The target is a polysaccharide pyruvyl transferase domain-containing protein.

Target sequence: MTKKHELGLIPHFVDKTSTYINNITNDDVLIIDIESGIENVIKQILSCNRIASSSLHGIIAADAYNIPSVWIKFSNKVIGEGFKFRDYFLSVTREDLVPLEIDANTTFEDIENKFKEYEIFIDLDKLLDVCPFI

Starting minibinder sequence: MRRERRRERREAVLKFLSTAWDESLERDKKLQENGDIEEVAKVARWISHQLYRALRRYRELEDE

Modelled complex:
Amino acid sequence: MTKKHELGLIPHFVDKTSTYINNITNDDVLIIDIESGIENVIKQILSCNRIASSSLHGIIAADAYNIPSVWIKFSNKVIGEGFKFRDYFLSVTREDLVPLEIDANTTFEDIENKFKEYEIFIDLDKLLDVCPFI
Amino acid sequence: MRRERRRERREAVLKFLSTAWDESLERDKKLQENGDIEEVAKVARWISHQLYRALRRYRELEDE
């Protein structure tokens, strides 16, 4: 799938009306409707370099296609959020135990910087990986 | 012939995945309506694993 967007933003259905989304959106951001059908969701995720999602469904889909993703949080309105995300992350050995909290001041660059932090961390782990063959 | 069987399997996985995806989203909506967090917690892990496995299988059947 050809990459057309730097970031796919996947708000949980309770977060779709958050005005904070307006501060993140630009020409490099695709807003993905998790309820638009799995085929469309997959196509849109594959068109993005990275995924930021407040929907667990979005994180699961990105992980299944090896697209980097971060857990974000717009509000406390998503019931069961902490348990569902942490249970999933532990089951797939992800270390994202706390979300990136979105507020009125959060911008596209703030989300991109979160991915830069992960990339630096992952590179250091790869250097410490002493397996020289596959 | 081999591509036809692969396409048929991929379509079957997609049918399961689409149903599971939509049903799990509907269960999430019902949780938000009634706040039954204990019930959702009991099944959340199973649903997440089924979705992950179905998505991985769907992806695998796309490549030759």
């Amino acid at each position: 799938m050809t990459k057309k967007h730097e970031l796919g933003l996947i708000p949980h259905f309770v977060d779709k009306t958050s005005t904070y989304i307006n501060n993140i959106t630009n020409d490099d951001v695709l807003i993905i409707d998790i309820e638009s059908g799995i085929e469309n969701v997959i196509k849109q995720i594959l068109s993005c370099n990275r995924i930021a999602s407040s929907s667990l469904h979005g994180i699961i889909a990105a992980d299944a296609y090896n697209i980097p993703s971060v857990w974000i949080k717009f509000s406390n309105k998503v019931i069961g959020e902490g348990f569902k995300f942490r249970d999933y992350f532990l089951s797939v050995t992800r270390e994202d135990l706390v979300p990136l909290e979105i507020d009125a001041n959060t911008t596209f660059e703030d989300i991109e910087n979160k991915f830069k932090e992960y990339e630096i961390f992952i590179d250091l782990d790869k250097l410490l990986d002493v397996c020289p063959f596959i | 012939m081999r591509r036809e069987r692969r396409r048929e399997r991929r379509e079957a996985v997609l049918k399961f995945l689409s149903t599971a995806w939509d049903e799990s989203l509907e269960r999430d909506k019902k949780l938000q309506e009634n706040g039954d967090i204990e019930e959702v917690a009991k099944v959340a892990r199973w649903i997440s694993h089924q979705l992950y496995r179905a998505l991985r299988r769907y992806r695998e059947l796309e490549d030759e």

Every structure and binding outcome here is predicted by computation, not measured.

## Step 1: L14H/G35D/H49Y/Y58W

In the prediction, the L14H/G35D/H49Y/Y58W variant looks like a far worse binder than the running best, which is the starting design. Binder His14 adds a hydrogen bond to target Glu39, but Tyr49 gives up the histidine's bond to target Ser91. Where binder Tyr58 rests against target Ile42, the bulkier tryptophan only grazes target Tyr65. The losses on the binder's second helix plausibly outweigh the gain on its first, and the mutations are dropped.

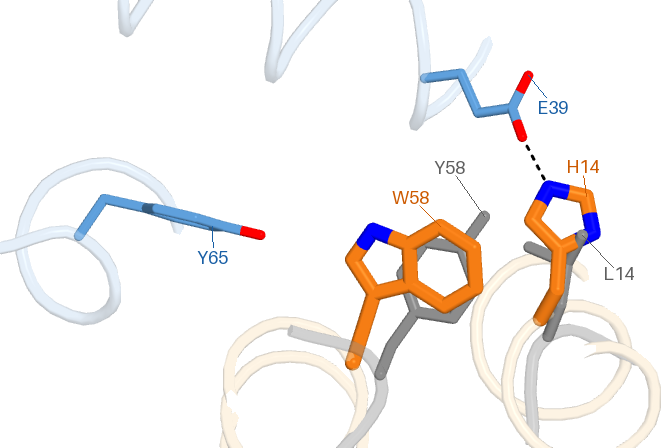
L14H and Y58W near target Glu39 and Tyr65, with the old binder laid onto the new pose, old side chains gray, new ones orange and target residues blue. Dashes in these pictures mark polar contacts in a single prediction; only those that persist from model to model count as bonds in the text.

## Step 2: K29E/G35A/I37E/L55F

K29E/G35A/I37E/L55F is predicted to render the binder less potent at binding the target. Binder Lys29 forms a salt bridge with target Glu35, so the switch to glutamate puts like charges side by side, a likely cost. Binder Glu37 lets go of target Ile79. Phe55 keeps the leucine's partners and adds target Tyr65, but nearby binder Tyr52 loses its packing.

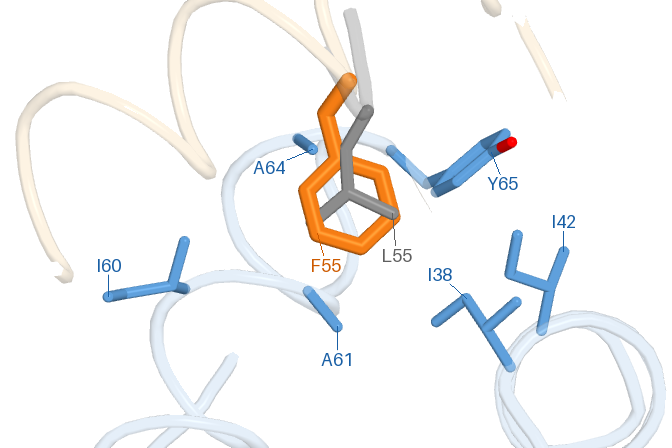
L55F among target Ile38, Ile42, Ile60, Ala61, Ala64 and Tyr65.

## Step 3: W21Y/V40E/R45Y/Y52L

When it comes to W21Y/V40E/R45Y/Y52L, modelled binding gets worse. Binder Trp21 both hydrogen-bonds to the backbone of target Ile34 and covers a largely hydrophobic patch. The smaller tyrosine keeps the bond but no longer reaches target Val41 or Ala61. Binder Tyr45 also cannot reproduce the arginine's salt bridge with target Asp87. Either loss could outweigh the new contact between binder Leu52 and target Leu124.

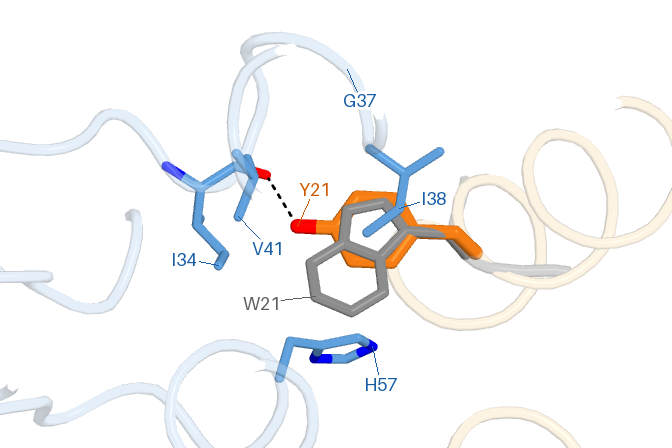
W21Y beside target Ile34, Ile38, Val41 and His57, with the old binder laid onto the new pose.

## Step 4: L14I/I37F/Y52A/R59Y

The L14I/I37F/Y52A/R59Y variant is expected to bind the target far worse. Binder Tyr59 adds a hydrogen bond to the backbone of target Tyr65, and Phe37 trades target Ile79 for Gly80 and Phe83. Binder Ala52, however, is too short to cover target Ile60, Asp63 and Ala64 as the tyrosine does. Uncovering that surface may be the main cost.

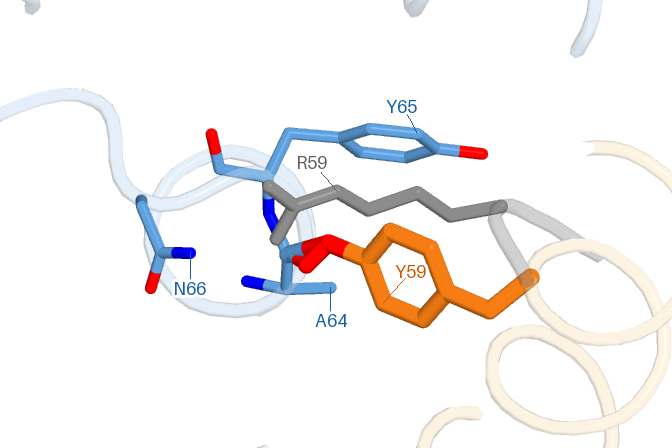
R59Y next to target Ala64, Tyr65 and Asn66.

## Step 5: R7I/K29R/H49L/L55I

As modelled, the R7I/K29R/H49L/L55I variant looks like neither a better nor a worse binder than the running best. Binder position 7 makes no lasting contact either way, and Arg29 preserves the salt bridge with target Glu35. Binder Leu49 touches target Ser91 without hydrogen-bonding to it, while Ile55 leaves target Ile38, Ile42 and Ile60 and picks up Tyr65. The set seems tolerated, but the starting design remains the running best.

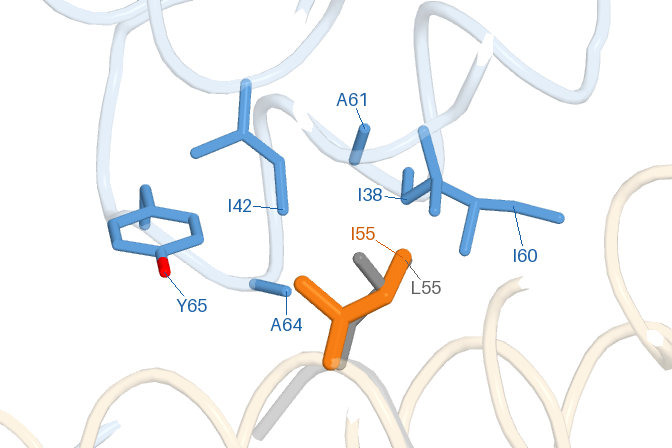
L55I with target Ile38, Ile42, Ile60, Ala61, Ala64 and Tyr65.

## Step 6: L25Q/L31V/R45Q/L51K

L25Q/L31V/R45Q/L51K renders the binder much less potent in the prediction. Binder Gln25 hydrogen-bonds to the backbone of target Ile34, but the leucine's packing there disappears, as does the bond from binder Trp21. Gln45 reduces the salt bridge with target Asp87 to a hydrogen bond, and binder Lys51 brings a charge near hydrophobic target Ile60. New polar contacts need not repay what they displace.

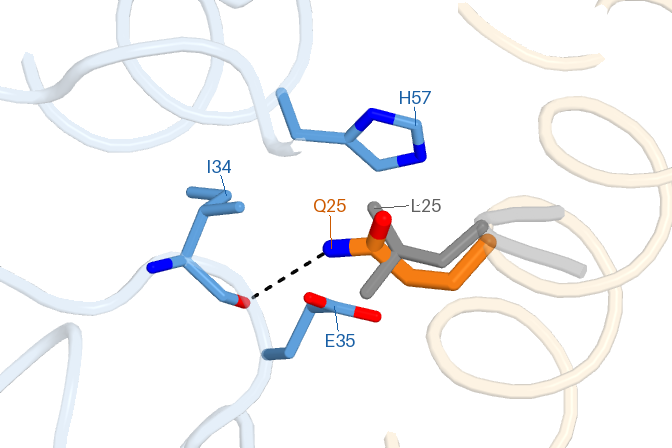
L25Q beside target Ile34, Glu35 and His57.

## Step 7: L17M/R45M

With L17M/R45M, computed binding gets far worse. Binder Met17 stays on target Ile38 and extends to Ile42, which binder Tyr58 no longer touches. Met45 is long and flexible like arginine but uncharged, and it only skims target Asp87. This suggests that a long side chain alone is not enough at binder position 45.

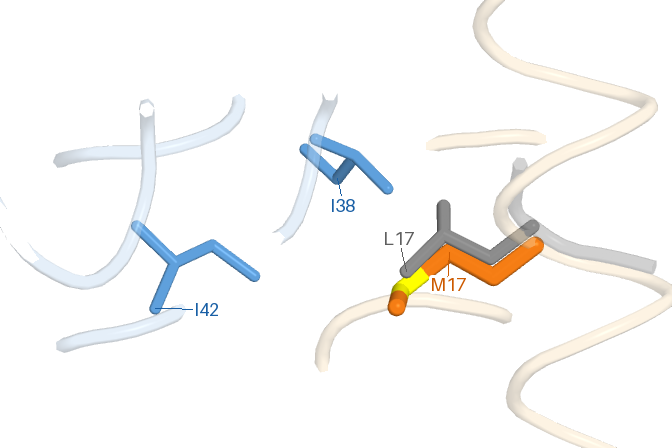
L17M against target Ile38 and Ile42.

## Step 8: Q32Y/R45K/Y52L/Y58D

The Q32Y/R45K/Y52L/Y58D variant binds far worse, according to the prediction. Binder Gln32 hydrogen-bonds to the backbone of target Ile79, and tyrosine loses that bond along with contact with target His12. Binder Asp58 exchanges packing against target Ile42 for a hydrogen bond to Tyr65. Binder Lys45 hardly meets target Asp87 despite its positive charge, so arginine's reach and forked tip may matter too.

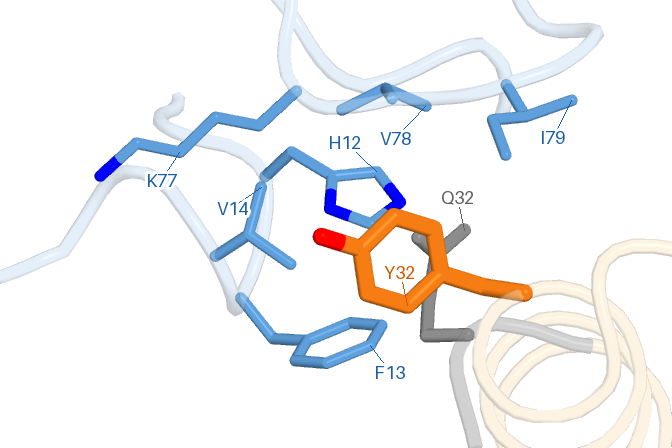
Q32Y among target His12, Phe13, Val14, Lys77, Val78 and Ile79.

## Step 9: L14F/S18P

The modelled L14F/S18P variant looks like a much worse binder than the running best. Binder Phe14 fails to keep the leucine's contact with target Glu39. Pro18 sits against target Ile38, but proline lacks the backbone hydrogen that a helix needs and may distort the binder's first helix. Binder Leu55 and Tyr58 both lose target Ile42.

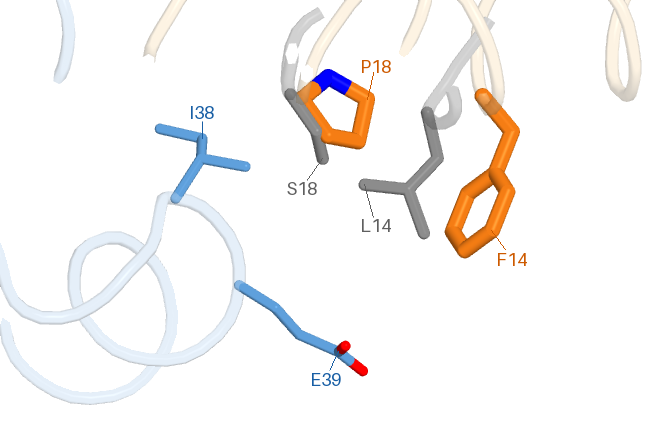
L14F and S18P near target Ile38 and Glu39.

## Step 10: R45H/S48W/H49L/R59N

R45H/S48W/H49L/R59N is expected to leave the binder far less potent. Binder Trp48 spreads over target Leu56, His57, Ile60, Lys84 and Tyr88, where serine makes little contact. Yet binder His45 replaces the salt bridge to target Asp87 with hydrogen bonding, Leu49 loses the bond to target Ser91, and Asn59 loses the one to the backbone of target Ala64. The extra packing apparently cannot compensate, and may itself crowd the interface.

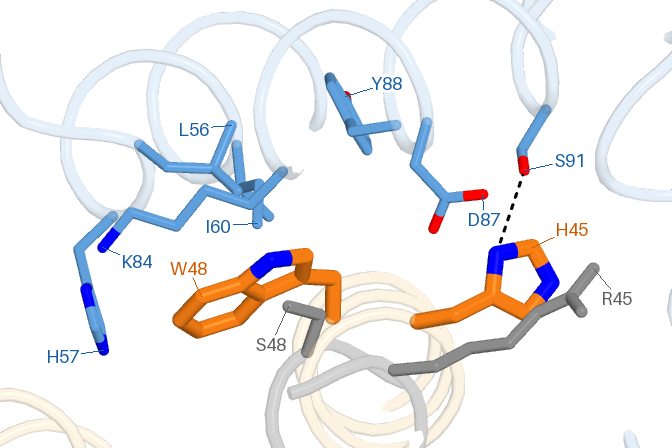
S48W and R45H with target Leu56, His57, Ile60, Lys84, Asp87, Tyr88 and Ser91.

## Step 11: L31M/A44V/L51G/R56Y

When it comes to L31M/A44V/L51G/R56Y, predicted binding falls sharply. Binder Val44 adds target Asp87, Tyr56 moves from target Ala64 to Leu124 and Leu128, and binder Met31 loosens its hold on target Ile79. These contacts do not explain so large a drop. One possibility is that the flexible Gly51 destabilizes the binder's second helix.

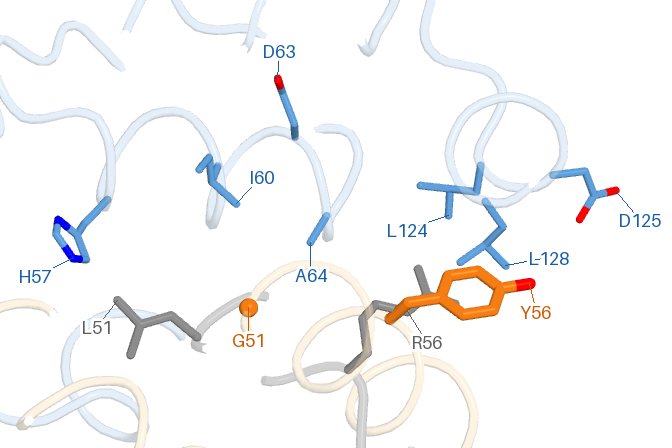
R56Y and L51G near target His57, Ile60, Ala64, Leu124 and Leu128.

## Step 12: L31A/I37E

The L31A/I37E variant is predicted to bind the target better. Binder Ala31 largely withdraws from target Ile79, while Glu37, unlike in step 2, stays against it. Binder Val40 now meets target Ile79 too, and binder Ile47 gains target Leu56 and His57, although Leu17 eases off target Ile38. A smaller residue at 31 may let the second helix settle closer, but neither mutation is tested alone. Both are carried forward in the new running best.

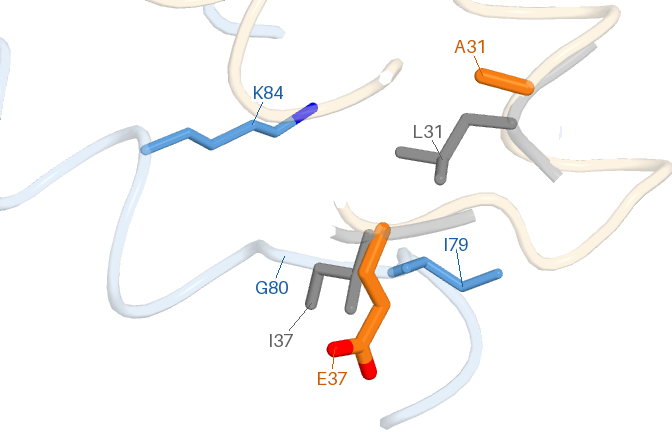
I37E and L31A around target Ile79, Gly80 and Lys84.

## Step 13: L14N/L25F

In the model, the L14N/L25F variant looks like a far worse binder than the new running best. Binder Asn14 loses target Glu39. Phe25 touches the same target residues as leucine, but the hydrogen bonds from binder Trp21 to target Ile34 and from binder Asp28 to target His12 vanish. The larger ring may push its neighbors along the helix out of position.

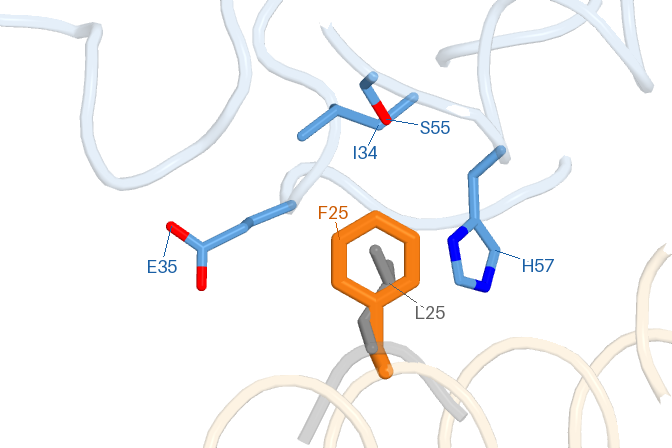
L25F beside target Ile34, Glu35, Ser55 and His57.

## Step 14: L14D/D28S/S48V/L55F

L14D/D28S/S48V/L55F lowers the binder's predicted potency. Binder Asp14 loses target Glu39, perhaps through charge repulsion, and Ser28 drops the hydrogen bond to target His12. Binder Val48 adds target Ile60, but Phe55 leaves target Ile38, Ile42 and Ala61. The whole pose shifts and binder Trp21 loses its bond to target Ile34, so the cost is hard to assign.

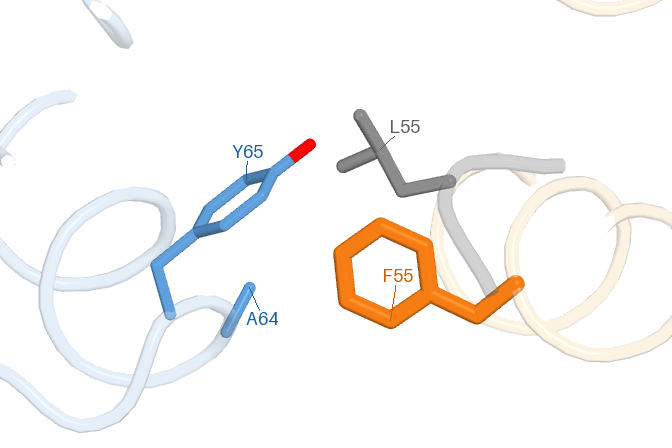
L55F near target Ala64 and Tyr65, with the old binder laid onto the new pose.

## Step 15: W21V/L55I

With W21V/L55I, computed binding gets worse. Binder Val21 retains only target Ile38 from the tryptophan's broad footprint, and its side chain cannot hydrogen-bond. Binder Ile55 again gives up target Ile38 and Ile42 for Tyr65. Since L55I belongs to the neutral set in step 5, W21V is the likelier cause.

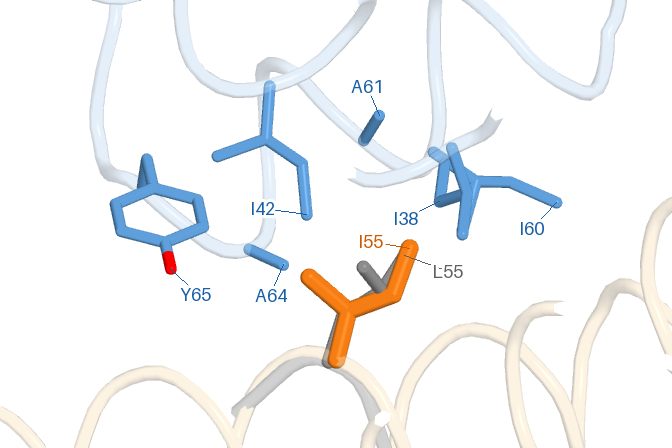
L55I among target Ile38, Ile42, Ile60, Ala61, Ala64 and Tyr65.

## Step 16: L17R/S18T/E37K/A41V

The L17R/S18T/E37K/A41V variant is expected to bind worse. Binder Arg17 gains a salt bridge with target Glu39 and a hydrogen bond to target Tyr65, and both it and Thr18 press against target Ile38. Binder positions 37 and 41 keep their partners. However, binder Leu14 loses target Glu39, Leu25 loses target Glu35, and Trp21 loses its bond to target Ile34. The new contacts may come at the expense of the first helix's fit.

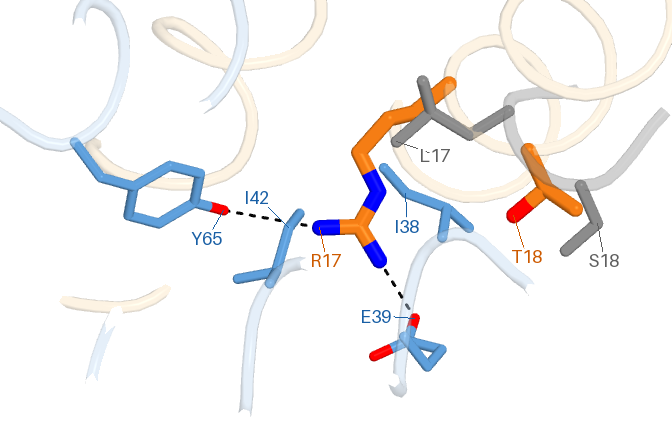
L17R and S18T with target Ile38, Glu39, Ile42 and Tyr65.

## Step 17: K29R/V40A/A41L/Y52L

In the prediction, the K29R/V40A/A41L/Y52L variant looks like a better binder than the running best. Binder Arg29 keeps the salt bridge with target Glu35, and Ala40 still touches target Ile79. The longer Leu41 reaches target Lys84 as well as Phe83. Binder Leu52 holds target Ile60 and Ala64 while exchanging Asp63 for hydrophobic Ile122, and binder Gln32 gains a hydrogen bond to the backbone of target Lys77.

Better-matched nonpolar packing is a plausible reason, though no mutation is isolated. Y52L also appears in the losing sets of steps 3 and 8, so a poor set does not condemn each member. All four mutations are kept.

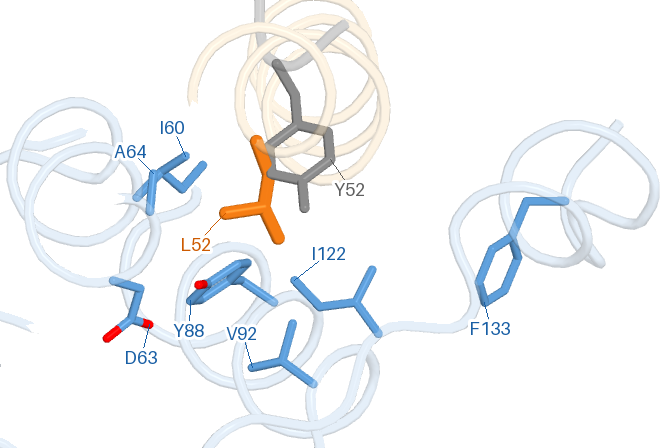
Y52L among target Ile60, Asp63, Ala64, Tyr88, Val92, Ile122 and Phe133.

## What the predictions favor

The best design overall carries K29R/L31A/I37E/V40A/A41L/Y52L, from steps 12 and 17. It is predicted to bind far better than the starting design, and its interface is modelled with confidence.

Final sequence: MRRERRRERREAVLKFLSTAWDESLERDRKAQENGDEEEALKVARWISHQLLRALRRYRELEDE

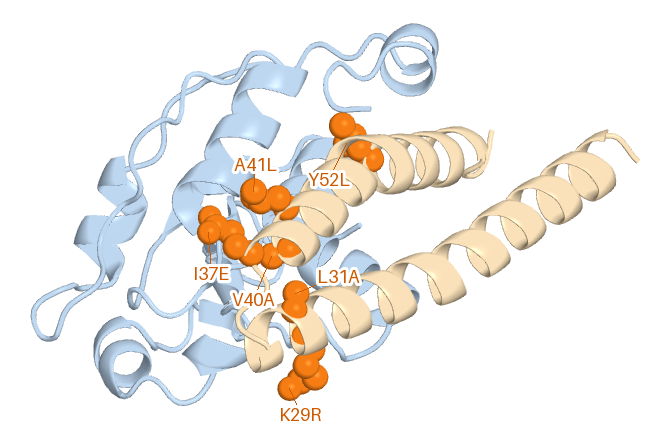
The whole final complex, with the target pale blue, the binder pale orange and side chains that differ from the start as orange spheres.

Because the mutations come in sets, preferences at single positions are inferences. On the binder's first helix, the predictions favor Trp21, which bonds to the backbone of target Ile34 while covering target Ile38, Val41, His57 and Ala61, with leucines at binder positions 14 and 25. They also favor binder Asp28 facing target His12 and Lys84, a positive residue at 29 facing target Glu35, and binder Gln32 bonding to the backbone of target Lys77 and Ile79.

On the second helix, they favor Arg45 opposite target Asp87, since every set that replaces it fares worse. Binder Leu52, Leu55 and Tyr58 cover the hydrophobic surface around target Ile42, Ile60 and Ala64, while binder Arg56 and Arg59 bond to the target backbone there. Near target Ile79 and Phe83, the preferred binder combination is small residues at 31 and 40 with Glu37 and Leu41.

The predictions argue against a negative charge facing target Glu35, proline or glycine within the binder's helices, small side chains at binder positions 21 and 52, and phenylalanine at 25 or 55. They favor added contacts that leave the interactions of binder Trp21 and Arg45 intact.